The target is a protein-ADP-ribose hydrolase from Actinomycetes.

Target sequence: MDGDGGDPGRCLQIVLAELERDGTAAVLSRSLQHLSGDLGKDRELLRALLTIRGPRALSGPAEAALDLLLEAERADRTVVAPATLPRTHGRVVIWRGDTTLLGADAVVNAANDRMLGCFIPFHRCIDNAIHSAAGPRLRRDCDQLMRLQRQAIGLPTEPTGRAKATRGYHLPARYVIHTVGPIVHHTLTAAQREALASCYRSCLDLAARLPSVRSIGICAISTGVFGFPRDAAARIAVATVDTWLAEHPGRLDQIVLNPFTSEDEVDYRNAAADHRWEHA

Starting minibinder sequence: MKKEEKELKEFFLENLEKVLDAEDPPPIIIQFIFVLEQLEKNPLVKKKMKIKIAALKDLLRKLASSPDYKKEAKKYKKEIRKLIKKVVKYLEKN

Computed backbone of the complex, before any changes:
Amino acid sequence: MDGDGGDPGRCLQIVLAELERDGTAAVLSRSLQHLSGDLGKDRELLRALLTIRGPRALSGPAEAALDLLLEAERADRTVVAPATLPRTHGRVVIWRGDTTLLGADAVVNAANDRMLGCFIPFHRCIDNAIHSAAGPRLRRDCDQLMRLQRQAIGLPTEPTGRAKATRGYHLPARYVIHTVGPIVHHTLTAAQREALASCYRSCLDLAARLPSVRSIGICAISTGVFGFPRDAAARIAVATVDTWLAEHPGRLDQIVLNPFTSEDEVDYRNAAADHRWEHA
Amino acid sequence: MKKEEKELKEFFLENLEKVLDAEDPPPIIIQFIFVLEQLEKNPLVKKKMKIKIAALKDLLRKLASSPDYKKEAKKYKKEIRKLIKKVVKYLEKN
């Protein structure tokens, strides 16, 4: 530990060595356990290993090294302030971009009902992106929430339409609000429409209970692999958020509807253009 | 009481103690409030225990909404700890 203790390469090596010693690396036995010496490839290996790792604590030295690495990476990124974004209507903003760069007080994660994040390495979903950027303490917090619920009241999974809050850790956002959207296999039902509306209400109600939350970014919910039709989802999002803001005139400065794809953005903008707004 | 069950209920107590020592309300306090709300509604929980659960829930709600969390947590720490112990002991028996 010379004068380069905060060196990203050194921090990366410390964490990878622990993940080898604790058996995590052995799970990826063939293509990803070999250290290349290429900093970029070894960093991608770290992401994959942390993705598959359960909610176990790291050792103190590994945790400290990972925190330094993730903070250095965040410090090198440009954070988007919600106040700088053009408003769509009143307190509502539509912004397509990387949720992990959004400097809202809270951001919403589209979670599955186990609430532990995505375990598939390099899977392109908001759940993986949020957990990877926040770091593995986010998964441990999620595990704590679900263990308390299971042990105290016998509820081992999170019901569709509900939400839970965690710390944001290395995200720009202070909090992550995890919600479970409906899964649509065939014809969209009225119950599934109500469940999606409930996701937005639950996230906003929860944000309102956090005194320091004045802005929230909300990703598209259920429109990926969960199969909710994009146009219908966008219209429910706009309508539910508008009604909530009308009911809470002094709460929240901004709600950022945060589509990932250009197609979702178009659906959001069409929904907003068609919508008869209630809030000022 | 089974060892693994006792350790998990001690986990419940330890996490709430950490909430009381924090500088700002950690979001897990909202999960504790939710769990207490569900226990308060549970018909299998005895009426005397529901009174203690409601008292604990109301104190945690007051803390979560407080403009000066650290000061309010200090003020009620002893009372909250007493109520936590009674609720945890009840959960361990039932």

All structures here are computed rather than measured, so every effect on binding is a prediction.

As a result of mutating Q to A at position 38 of the binder, predicted affinity decreases sharply. Q38, in helix 3, rests against target I153, which the short alanine hardly reaches. Binder V35 gains contact with target L148 and A152, but binder Q31 loses its hydrogen bonds to target Q149, K164 and the L145 backbone. The cost may therefore come partly from disturbing a neighbor. The starting design remains the running best.

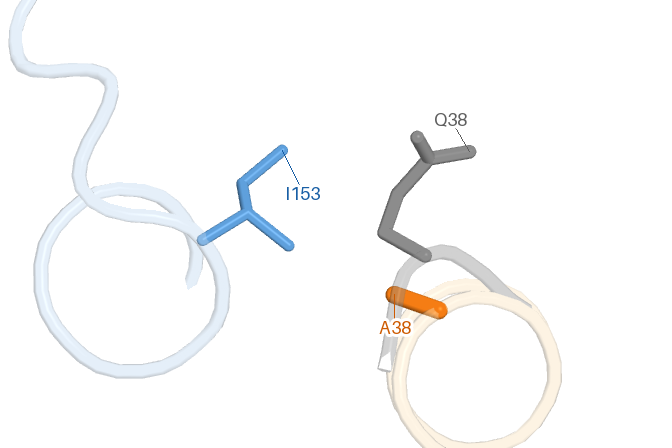
Q to A at position 38 beside target I153, with the old side chain in gray, the new one in orange and the target in blue. Dashes in these pictures mark polar contacts in a single prediction; the text counts only contacts that most of the models share.

If E to L at position 37 is introduced, binding to the target is predicted to be much poorer. This helix 3 glutamate only grazes target R209, and leucine finds no lasting partner. Binder F34 also loses contact with target Q149. The negative charge may help near the arginine, although so light a contact does not readily explain so large a loss. E37 stays.

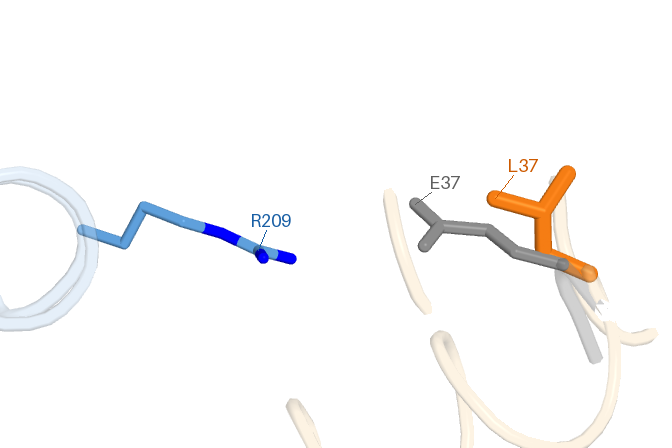
E to L at position 37, with target R209.

For F to R at position 34, modeled binding to the target is lower. The phenylalanine ring, also on helix 3, lies against target Q149 and I153. Arginine trades that packing for a hydrogen bond to the backbone of target A163 and brings a positive charge near target K164 and R209. Lost packing and repulsion probably outweigh the new bond, and the candidate is dropped.

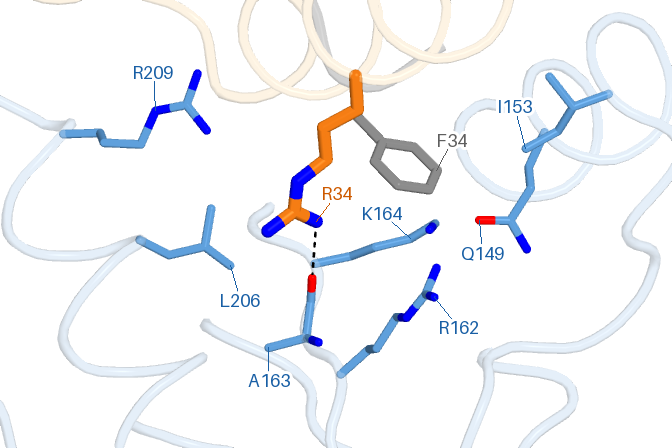
F to R at position 34, with target residues including Q149, I153, A163, K164 and R209.

Once F to L at position 34 is introduced, the predicted interaction between this binder and the target weakens. Leucine gives up target Q149 and I153 and merely brushes L206 and R209. Binder D24 picks up target R167, R174 and Y175, but binder P27, I28 and I30 each lose a contact. Since both a charged and a nonpolar replacement fall short, the ring's size and flat shape seem to matter. F34 is retained.

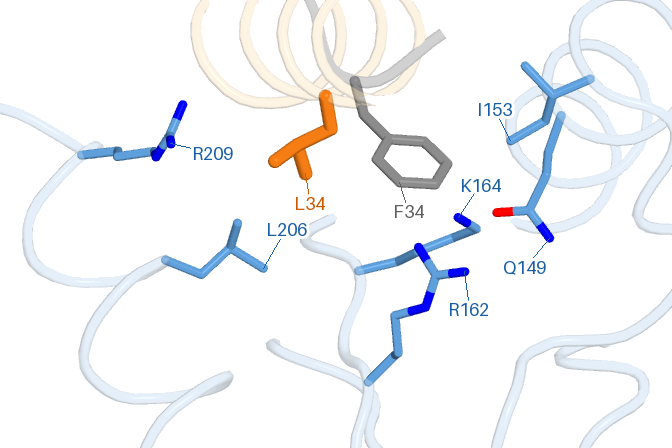
F to L at position 34, with target residues including Q149, I153, L206 and R209.

As a result of mutating P to L at position 27, computed affinity decreases. Near the start of helix 3, either residue touches target A165, T166, R167 and Y175, but with leucine the binder shifts. In helix 1, E4, E7 and L8 make new contacts with target Q151, while binder F11 loses target Q144 and R147 and binder F12 loses target L148. The compact proline may seat the whole binder more favorably, and it stays.

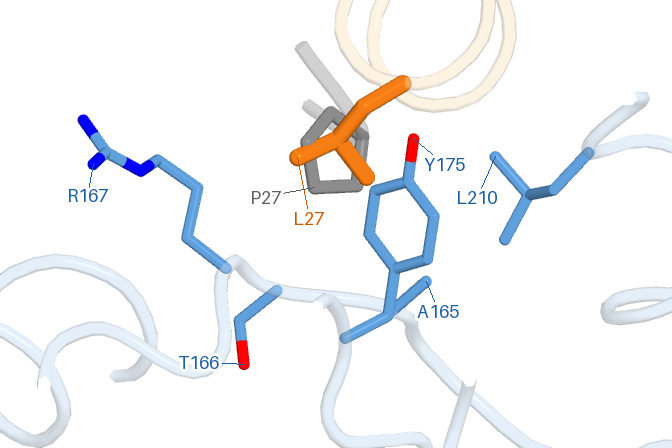
P to L at position 27, with target A165, T166, R167, Y175 and L210.

If L to I at position 8 is made, binding to the target is expected to be comparable. These helix 1 side chains are nonpolar isomers, and both lean on target Q151. Added contacts between binder F34 and target R162, and between binder V35 and target A152, bring no clear benefit. The running best keeps L8.

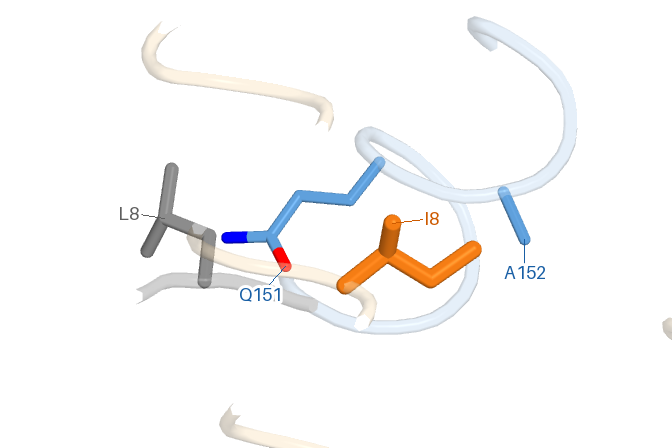
L to I at position 8, with target Q151 and A152 and the old binder superimposed on the new pose.

For K to M at position 9, predicted binding to the target is far lower. K9, in helix 1, has no consistent contact with the target, yet the methionine candidate cannot be placed reliably in the complex. The contacts do not explain this result, and the mutation is discarded.

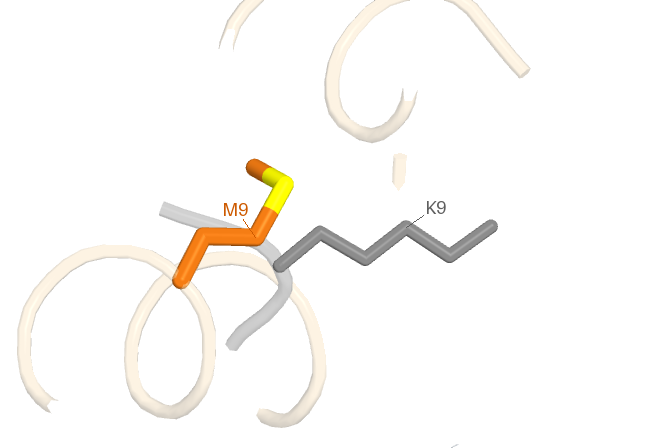
K to M at position 9, with no target residue near enough to draw.

Once Q to K at position 31 is introduced, the modeled interaction weakens greatly. From helix 3, Q31 fits against target L145, L148 and K164 and forms hydrogen bonds to Q149, K164 and the L145 backbone. With lysine, no dependable binding arrangement emerges. A glutamine amide both donates and accepts hydrogen bonds, whereas a lysine side chain only donates and would add a positive charge beside target K164. Either difference could contribute. Q31 is kept.

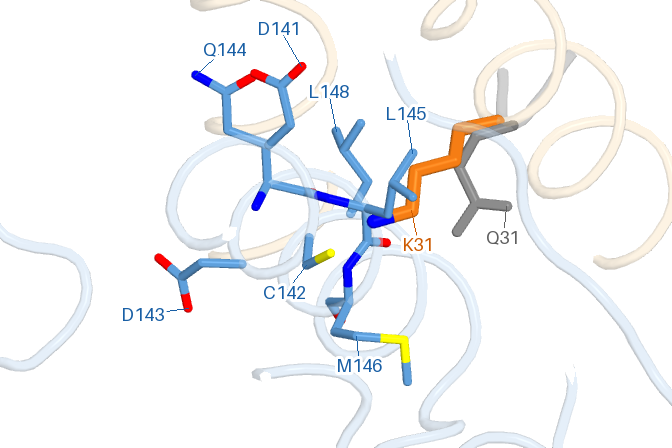
Q to K at position 31, with the variant superimposed on the earlier pose and target residues including Q144, L145 and L148.

As a result of mutating Q to L at position 31, predicted affinity decreases steeply. Leucine carries no charge, but its side chain can form none of glutamine's hydrogen bonds, and the binder's placement is again uncertain. Repulsion alone thus cannot account for both results, which points to the lost amide. The starting design is still the running best.

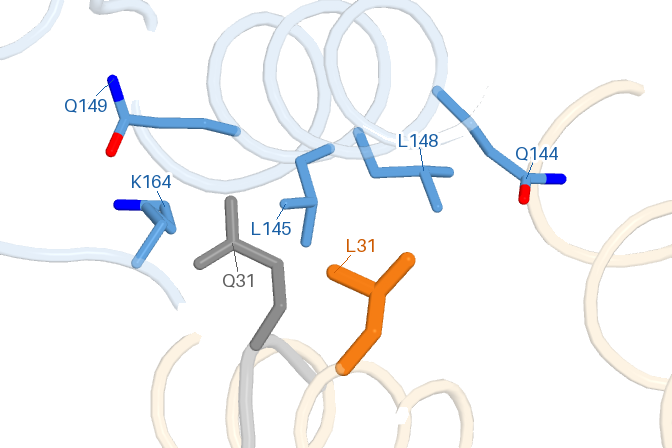
Q to L at position 31, with target Q144, L145, L148, Q149 and K164.

If P to Y at position 26 is made, binding to the target is predicted to be better. The proline, at the beginning of helix 3, has no regular partner on the target, whereas the larger tyrosine reaches P211 in a target loop. Aromatic rings often stack well against proline. Nearby, binder loop residue D24 gains contact with target R167, a salt bridge to R174 and a hydrogen bond to Y175, while binder P27 loses target R167 and binder I28 loses target L145. The same gains and losses accompany leucine at position 34 without an overall benefit, which suggests that the tyrosine's own contact matters. This candidate becomes the running best.

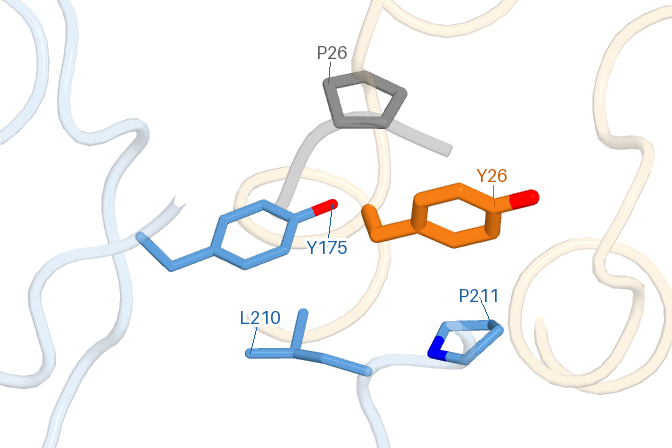
P to Y at position 26, with target Y175, L210 and P211.

For Q to I at position 31, made alongside Y26, computed binding to the target is much lower. Isoleucine cannot replace the hydrogen bonds to target L145, Q149 and K164, and no trustworthy model of the complex results. Lysine, leucine and isoleucine all lack the amide, the simplest explanation for their shared outcome. The running best keeps Q31.

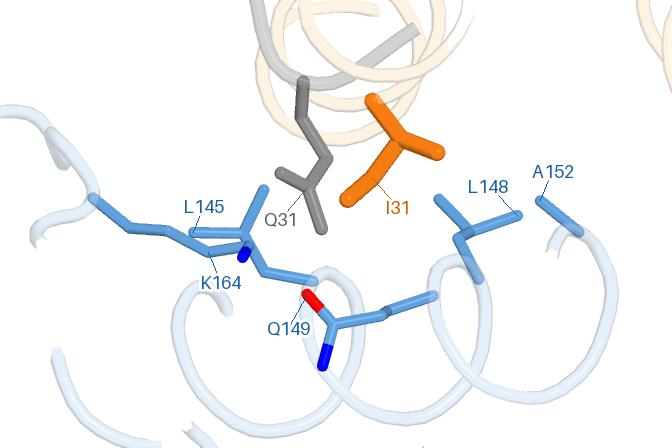
Q to I at position 31, with target L145, L148, Q149, A152 and K164.

Once I to V at position 28 is introduced, the predicted interaction persists essentially unaltered. In the running best, this helix 3 isoleucine sits against target Q144. Valine, one carbon smaller, only skims target Q144 and L145, so that extra reach appears to contribute little. The mutation is not carried forward.

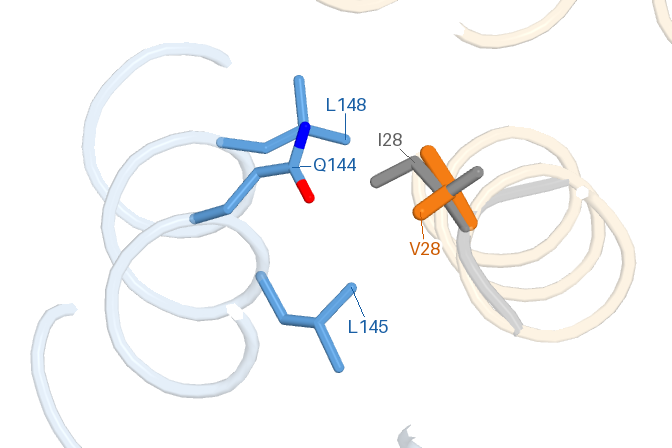
I to V at position 28, with target Q144, L145 and L148.

As a result of mutating V to L at position 35, modeled affinity increases. From helix 3, valine contacts only target L148, whereas the longer leucine spans L148, Q149, A152 and I153. It plausibly covers this largely nonpolar face of the target helix more fully. Binder helix 1 also adjusts: E7 gains a salt bridge to target R150 and contact with Q151, and F11 exchanges target Q144 for A152. Binder L8 and F12 lose target Q151 and L148, respectively. L35 joins Y26 in the running best.

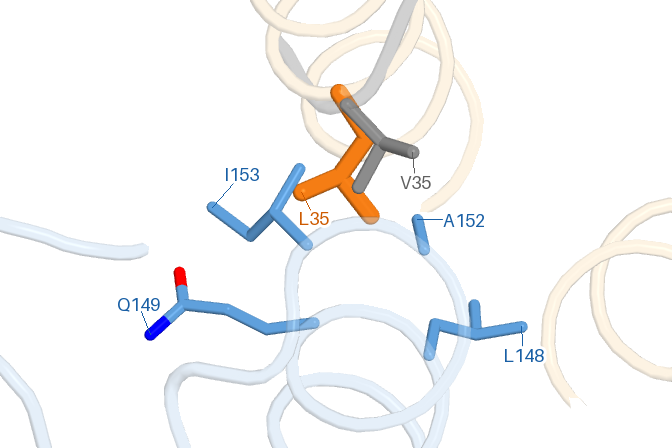
V to L at position 35, with target L148, Q149, A152 and I153.

If L to I at position 16 is made, binding to the target is expected to be poorer. Neither residue at this helix 2 position holds a contact with the target, but helix 1 changes partners. Binder E7 loses its salt bridge to target R150 and its contact with Q151, binder L8 moves from target A152 to Q151, and binder F11 and F12 meet target R147 and L148, respectively. Isoleucine branches closer to the backbone and may act indirectly by altering how the binder's helices fit together. L16 stays.

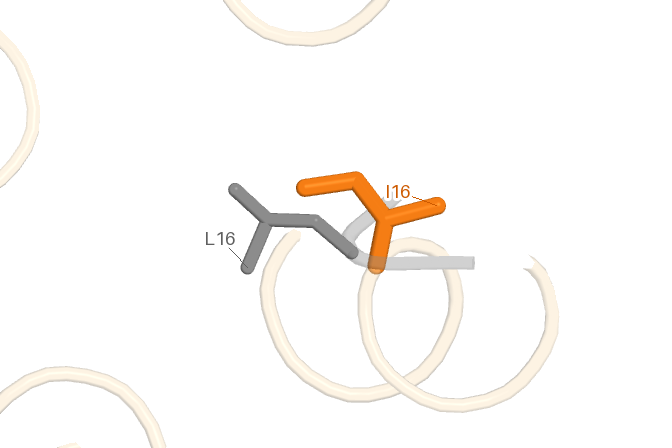
L to I at position 16, with no target residue near enough to draw.

The best design overall carries two mutations, P to Y at position 26 and V to L at position 35. It is predicted to bind far better than the starting design, and its interface is modeled with confidence.

Final sequence: MKKEEKELKEFFLENLEKVLDAEDPYPIIIQFIFLLEQLEKNPLVKKKMKIKIAALKDLLRKLASSPDYKKEAKKYKKEIRKLIKKVVKYLEKN

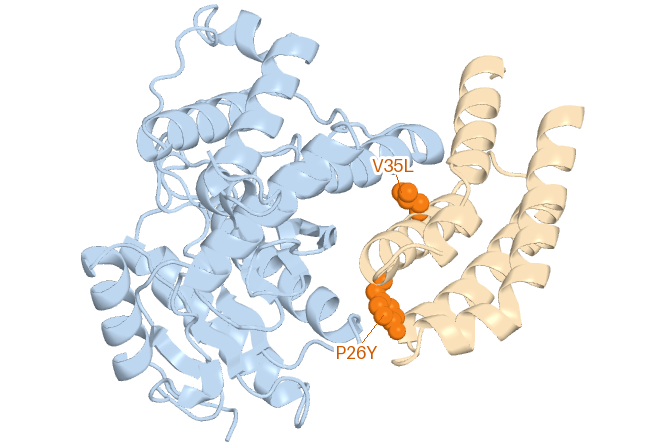
The final complex, with the target in pale blue, the binder in pale orange and the changed side chains, Y26 and L35, as orange spheres.

For this target, the predictions favor an interface carried by binder helix 3, with glutamine at position 31 forming hydrogen bonds to target K164 and the L145 backbone. Around it, they favor tyrosine at 26 against target P211, a compact proline at 27 against target A165, T166 and Y175, and leucine at 35 across target L148, Q149, A152 and I153. They also favor keeping the aromatic ring at 34, which ends up against target R162, the acidic residue at 37, and a glutamine at 38 long enough to reach target I153. Outside this helix, binder E7 and D24 supply modeled salt bridges to target R150 and R174, respectively, and binder F11 adds nonpolar packing.

The predictions disfavor replacing the amide at 31 with a positive or nonpolar side chain, placing arginine or leucine at 34, putting leucine at 27 or 37, and trimming 38 to alanine. Conservative mutations at 8 and 28 appear tolerated, but K9 and L16 are best kept, since even a residue with no lasting target contact can affect predicted binding.